# Reading the mutations in a RecT minibinder

The target was the RecT protein from Pseudomonadota, possibly a single domain of it.

Target sequence: MQCAQLGLEPGGALGHAYLIPFDKRQKVNGRWETVSTEAQLIIGYRGMIDLARRSGQILSISVRTVHANDKFSYSYGLEETLEHSPCETGDRGELTHVYAVARLKDGGVQFEVMSRADVEKVRALSKAGSSGPWVDHFDEMAKKTVIRRLFKYLPVSIELQKAVVMDERAEAGLSQDNAACYHR

Starting design, a 70-residue minibinder: MTPKEQALAIQRRIVAASEAGDVDEFLLAHQEYIYHLDAYHDEFSVADREDFQNFADESVRLFIERQRAR

Modelled complex:
């Protein structure tokens, strides 16, 4: 009843990524019975980076927060640019942007930038947007969010693409495909 | 508390939830553990990171075994 859609075994680990199976139980005819087995993906942004590196197409990924007192500019289009100089004094101010940069083996560079407003829209769709990691670790959740967006454009494995989808659905409170099976 | 001491405190929550069969708390505490390790990654020694990873691996294995024993 379990499958590894991500190339992970149930209970498996890769970096900071875990696919944790658990049984849903309810009372059926006066007895507690397992009515389904579900899996929860728990992954930090470093776990996503580790999965991406397994593809063999990515040389490096970096993720940075940008704060109000930093020097920062970016543009998209025919000639894309990204420039960032973190404020060196003690008070950088509030987070204003988050960005991720991937360097590919073929020499290509891909980046994604999200404003705070973009991140807050994702937070607003989250099942736990007013509790848990979004409250306690906002910057880390912002980093995770921009990496998910970047990965949609990278030449990464099918397994990583599925992990991105599963993570987005889990954060929104949607099903991550209640039956995990091995299909290889 | 230091980031290491905080990580150890979350480990105790994970163990308690696993022993109690409290699935929701186990998942929540494990999630907080992984995000904590990401947040303070560069402040841990290599040895501590390995220990934290081994704990996470073992805790999931034991959680699964406990569910199947029920």

Computation, not measurement, supplied every structure and every judgement of whether binding rose, fell or held steady. Below, the target's residues are marked as such, and all others belong to the binder.

The starting design sat on the target through its second and third helices. F26, L27, H30, I34, V60 and F63 covered a largely hydrophobic strand surface formed by target Y18, I20, F22 and I42. Farther along helix 2, Y35 lay against target P133, H137 and M141, while D38 hydrogen-bonded to the backbone of target Y45.

Each trial mutated the parent sequence, meaning the best design so far, and only improvements were carried forward.

## Trial 1: A39R, Q67W

Given A39R and Q67W, the binder was predicted to bind the target far more readily. In helix 2, R39 kept alanine's contact with target E140 and added a hydrogen bond to the backbone of target D136, bringing positive charge to an acidic patch. In helix 3, Q67 had bonded to the backbone of target P21 and D23. W67 still bonded to D23 but spread across target P21, T37, Y182 and R184, while I64 and R68 also reached the target's terminal loop. Either mutation could have driven the gain, and both entered the parent sequence.

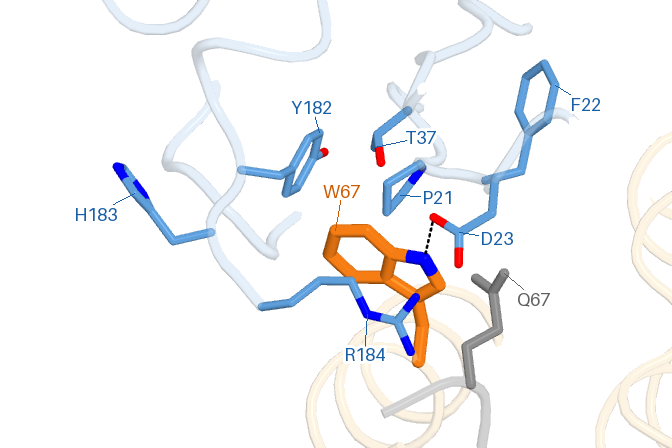
Q67W near target P21, D23, T37, Y182 and R184, with the old side chain gray, the new one orange and target residues blue. Throughout, dashed lines are the polar contacts of just the one model drawn; the text follows the consensus of the predictions, so the two can differ.

## Trial 2: I34Y, R68L

With I34Y and R68L installed, the design was predicted to be a far inferior binder. No reliable pose emerged. I34 had nestled against target Y18 and I42, where tyrosine may have been too bulky, and leucine could not replace the hydrogen bond from R68 to the backbone of target H183.

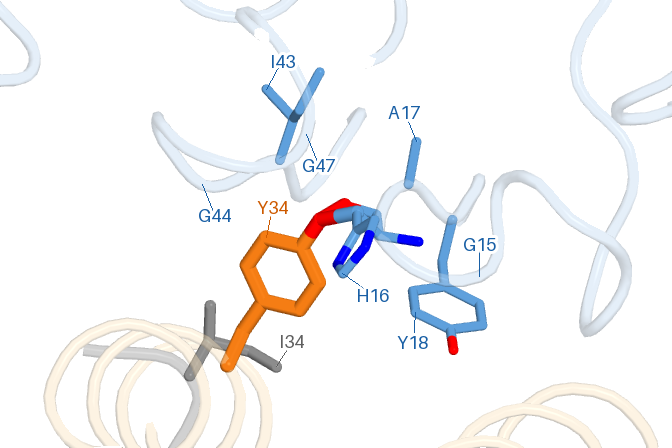
I34Y beside target H16, Y18, I43 and G44.

## Trial 3: L27D, E32D, Y35R

Carrying L27D, E32D and Y35R, the modelled complex appeared far less stable than the parent's. The binder could not be placed with confidence. L27 had touched target I20, F22 and Q40, and Y35 had filled the site by target P133 and M141, so charges probably suited neither position. Shortening E32 may also have broken its hydrogen bond to target H137.

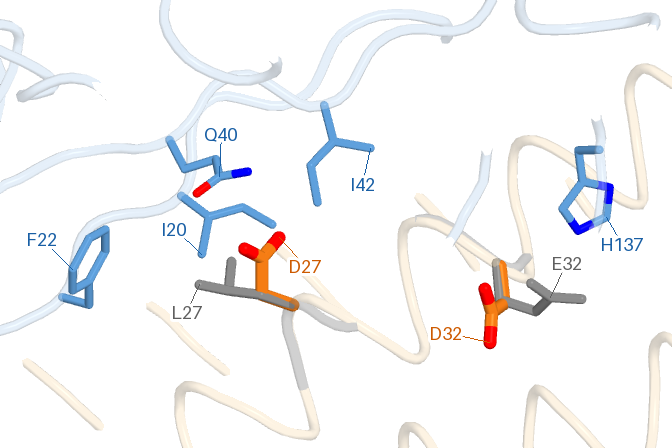
L27D and E32D, laid onto the earlier design's pose, near target I20, F22, Q40 and H137.

## Trial 4: F26H, D38E, A56L

After F26H, D38E and A56L, the binder was expected to bind less readily. The smaller, more polar H26 only grazed target I20, which phenylalanine had covered. E38 still bonded to the backbone of target Y45 and added that of R46, and L56 met target Y18 as alanine had. L27 also lost target F22 and I34 lost target Y18, suggesting looser hydrophobic packing.

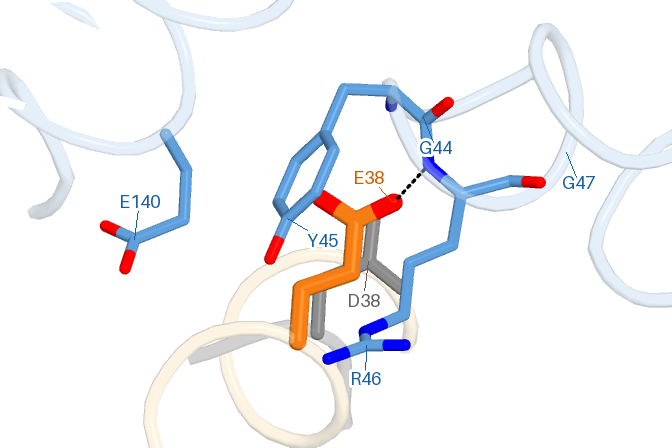
D38E beside target G44, Y45 and R46.

## Trial 5: I34T, D57L, R61A, F63I

With I34T, D57L, R61A and F63I in place, the design was computed to be a much poorer binder. T34 and I63 kept only faint contact with the strand surface that their larger predecessors had covered, a plausible cause. L57 traded a hydrogen bond to target Y18 for contact with target A13. Position 61 had no consistent partner before or after.

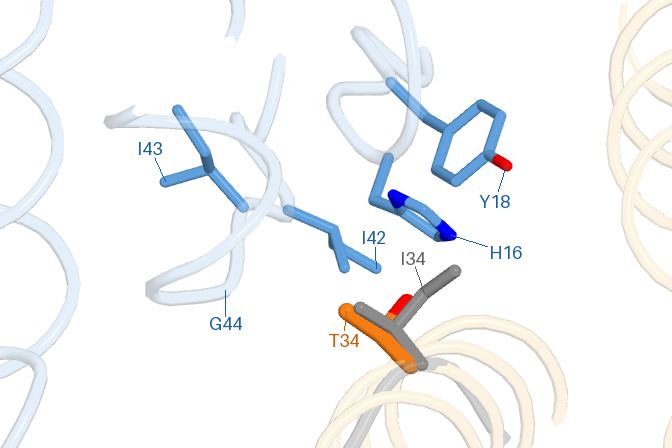
I34T among target H16, Y18, I42, I43 and G44.

## Trial 6: Q31E, D38E, Q53R

Carrying Q31E, D38E and Q53R, the complex was predicted to be far less stable. It had no dependable pose. Q31 had rested on target I42 and P133, where a negative charge may have been unwelcome. D38 had bonded to the backbone of target Y45, and Q53 to target Y18, so any of the three mutations could have contributed.

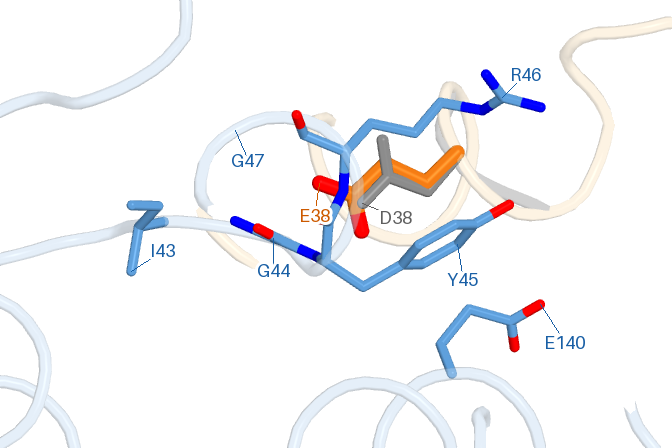
D38E, laid onto the earlier design's pose, near target G44, Y45 and R46.

## Trial 7: E32T, Y35I, R39L

Given E32T, Y35I and R39L, the binder was predicted to bind far less readily. All three new side chains touched the target, but the hydrogen bonds from E32 to target H137, Y35 to target K144 and R39 to the backbone of target D136 vanished. This patch seemed to need polar partners as well as packing.

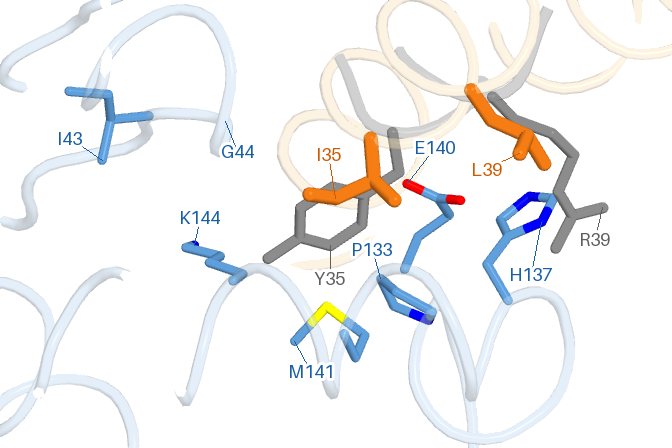
Y35I and R39L facing target P133, H137, E140, M141 and K144.

## Trial 8: H41Y, D42E, Q53R

With H41Y, D42E and Q53R installed, the design was predicted to be a superior binder. Y41 lay against target R46 as histidine had, perhaps offering a broader face to the arginine. E42 lost aspartate's salt bridge to that residue, and R53 exchanged a hydrogen bond to target Y18 for contact with target G15. These contacts did not readily explain the gain. All three mutations joined the parent sequence.

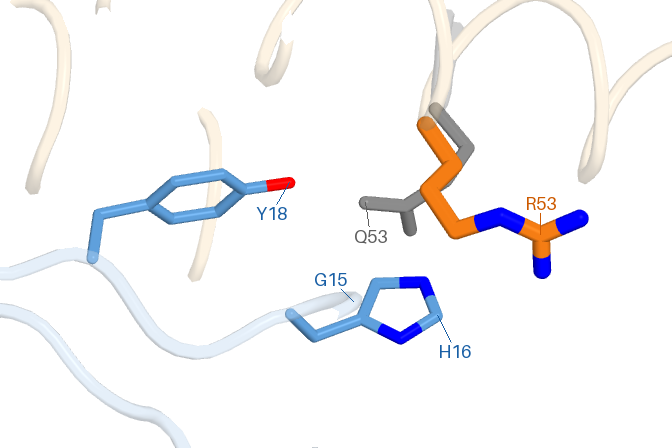
Q53R near target G15, H16 and Y18.

## Trial 9: H30F, L37A

Carrying H30F and L37A, the modelled complex appeared about as stable as the parent's. F30 kept histidine's contacts with target I20 and I42 and added target Y18, consistent with a hydrophobic site. Position 37 had no steady contact in either form. The extra packing brought no net gain, and the parent sequence stood.

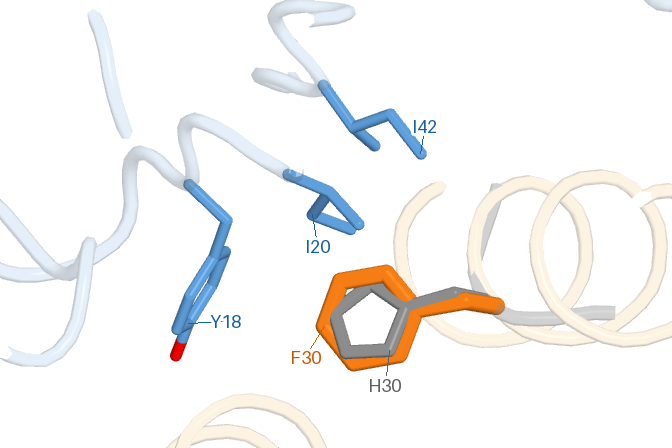
H30F beside target Y18, I20 and I42.

## Trial 10: D38E, I64T, W67E

After D38E, I64T and W67E, the binder was expected to bind much less readily. E38 retained the bonds to the backbone of target Y45 and R46. However, T64 merely brushed target P21 and Y182, and E67 lost all of tryptophan's packing, keeping only a main-chain hydrogen bond to target R184. The weakened grip of helix 3 was the likelier cause.

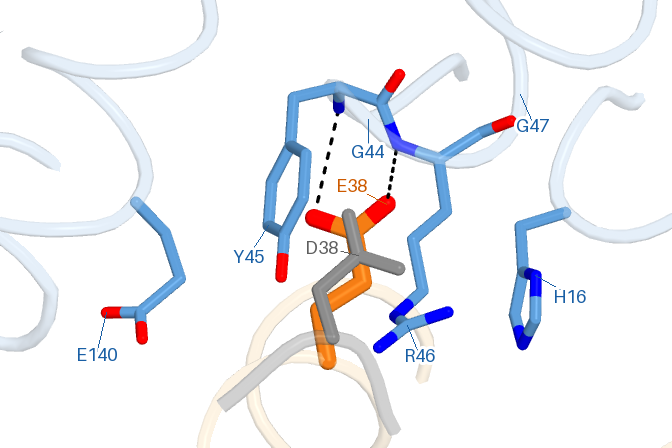
D38E near target G44, Y45, R46 and E140.

## Trial 11: A56M, I64N

With A56M and I64N in place, the design was computed to be a far inferior binder. M56 found no partner beyond target Y18, which alanine already touched. The polar N64 lost target Y182 and scarcely reached target P21, suggesting that this position needed hydrophobic bulk. A new salt bridge from R70 to target D23 did not compensate.

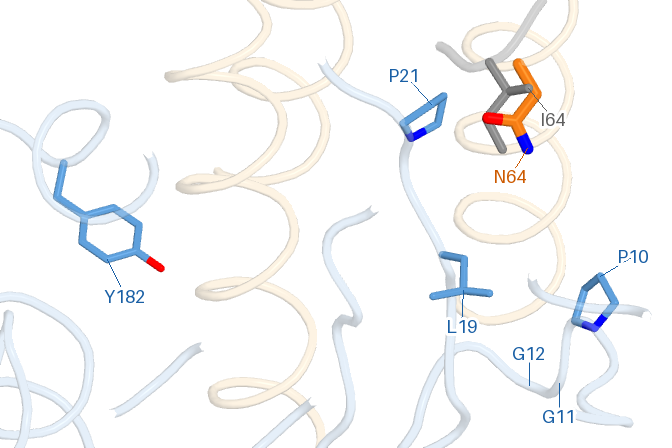
I64N near target L19, P21 and Y182.

## Trial 12: D38P, R53T, R70K

Carrying D38P, R53T and R70K, the complex was predicted to be far less stable. No convincing pose was found. Proline could not reproduce the hydrogen bonds from D38 to target Y45 and R46, and may have distorted helix 2. R53 had touched target G15 and R70 had only skimmed target R184, so those positions seemed to have less to lose.

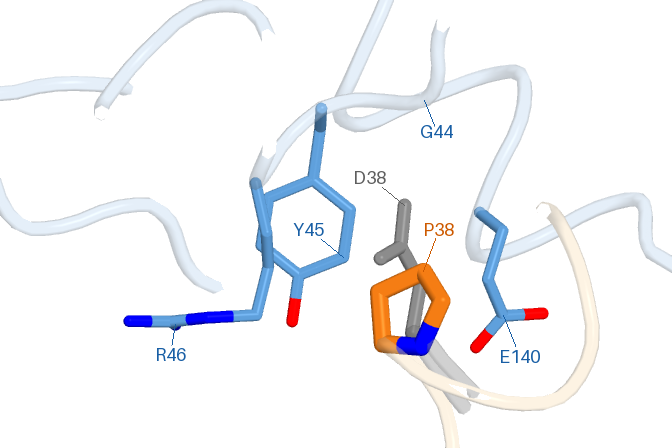
D38P, laid onto the earlier design's pose, beside target G44, Y45 and R46.

## Trial 13: E32F, A56S, I64A, R68N

Given E32F, A56S, I64A and R68N, the binder was predicted to bind far less readily. F32 spread over target G132, P133, D136 and H137 but lost the hydrogen bond to H137, while S56 gained one to target Y18. A64 and N68 let go of target Y182 and H183, respectively. Losing the terminal loop contacts may have outweighed the additions.

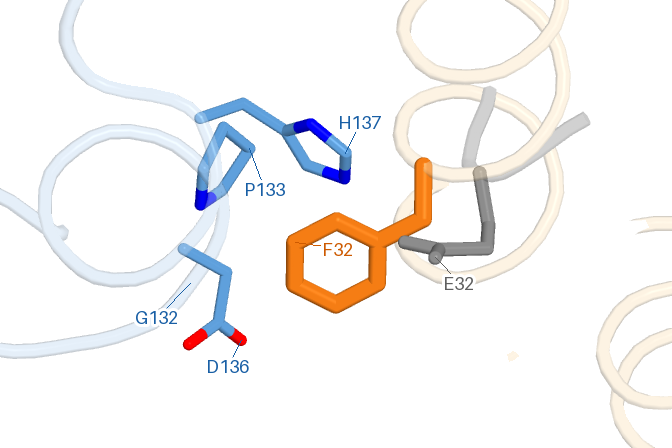
E32F against target G132, P133, D136 and H137.

## Trial 14: Q31R, Y41W, D57K, F63E

With Q31R, Y41W, D57K and F63E installed, the design was predicted to be an inferior binder. R31 and W41 kept their predecessors' packing partners. K57 gave up the hydrogen bond to target Y18, and E63 hardly touched target I20. Replacing an aromatic ring with a charge beside that hydrophobic residue was one plausible cost.

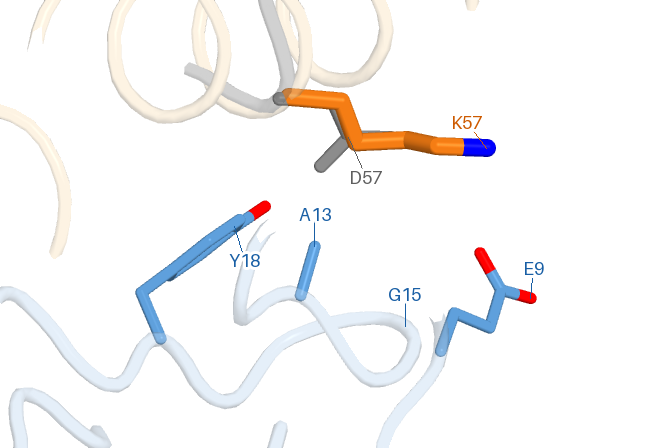
D57K near target A13, G15 and Y18.

## Trial 15: F26L, E32N, I64K, W67L

Carrying F26L, E32N, I64K and W67L, the modelled complex appeared much less stable than the parent's. N32 preserved the hydrogen bond to target H137, but L26 fell almost out of reach of target I20. K64 and L67 held only target P21, abandoning target Y182. Hydrophobic character alone seemed insufficient to replace the large rings at 26 and 67.

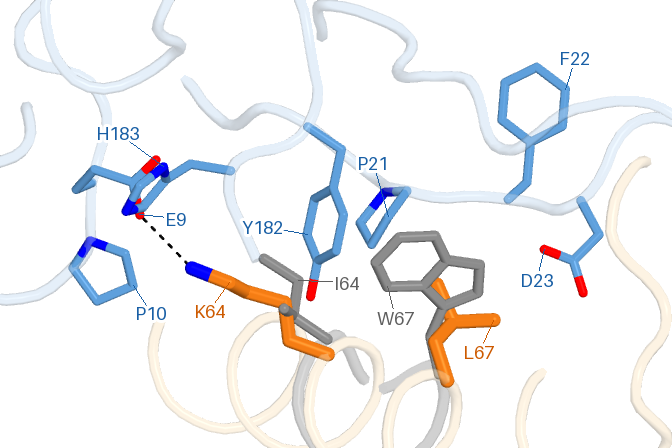
W67L and I64K near target P21, D23 and Y182.

## Trial 16: D38P, Y41N

After D38P and Y41N, the binder was expected to bind far less readily. Its placement was too uncertain to interpret. Proline again removed the aspartate that bonded to the backbone of target Y45 and R46, while asparagine removed the ring lying against R46. Together they probably undid this end of the interface.

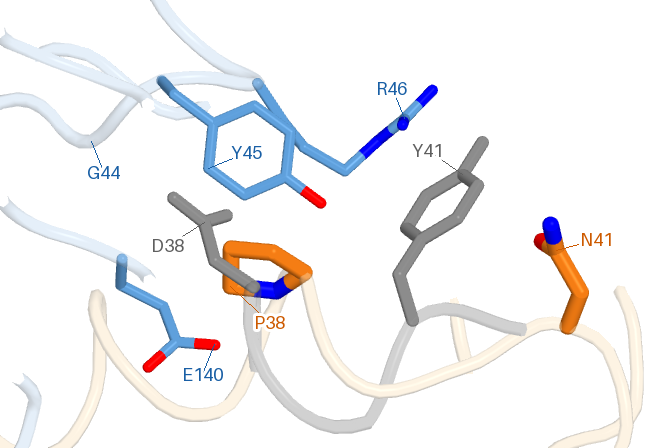
D38P and Y41N, laid onto the earlier design's pose, near target G44, Y45 and R46.

## Trial 17: L8F, H30F, D57S, E65V

With L8F, H30F, D57S and E65V installed, the design was predicted to be a superior binder. F30 again added target Y18 to its partners. S57 only grazed that tyrosine, so aspartate's hydrogen bond to it appeared dispensable. Positions 8 and 65 made no steady target contact. Because H30F had brought no gain alongside L37A, the source of the improvement remained unclear. All four mutations were kept.

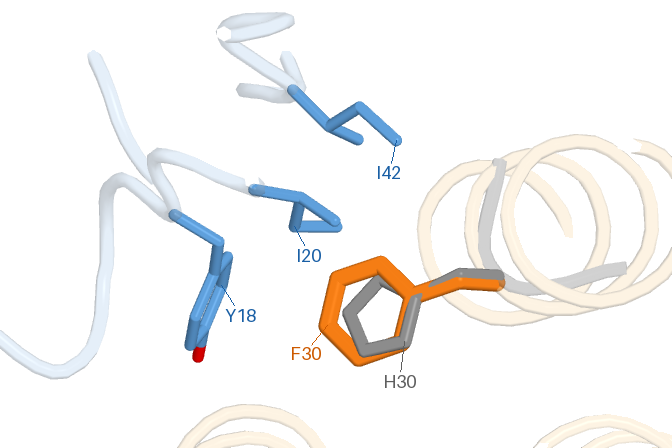
H30F against target Y18, I20 and I42.

## What the predictions favor

The best design combined the mutations of trials 1, 8 and 17. Its interface was modelled with confidence, and its predicted binding was far better than the starting design's.

Final sequence: MTPKEQAFAIQRRIVAASEAGDVDEFLLAFQEYIYHLDRYYEEFSVADREDFRNFASESVRLFIVRWRAR

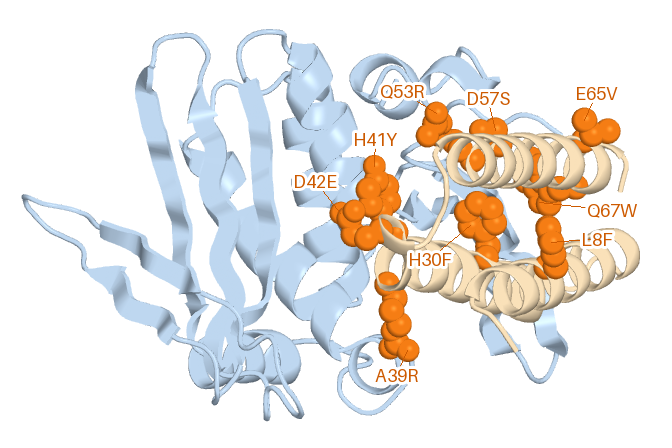
The whole final complex, with the target pale blue, the binder pale orange and side chains that differ from the start shown as orange spheres.

Mutations always came in groups, so preferences at single positions remain inferences. The predictions favored hydrophobic cover over target Y18, I20, F22 and I42, supplied by F26, L27, I34, V60, F63 and a ring at 30. They also favored I64 and W67 against target P21 and Y182, with R68 reaching the backbone of target H183.

The rest of the interface called for more polar chemistry: Y35 packing by target M141 and bonding to target K144, a hydrogen-bonding side chain at 32 for target H137, and R39 forming a salt bridge with target E140. D38 bonded to the backbone of target Y45 and R46, with an aromatic ring at 41 beside that arginine.

The predictions argued against shrinking or charging the main hydrophobic side chains, putting tyrosine at 34, stripping the hydrogen bonds from 32, 35 and 39, and replacing D38, especially with proline.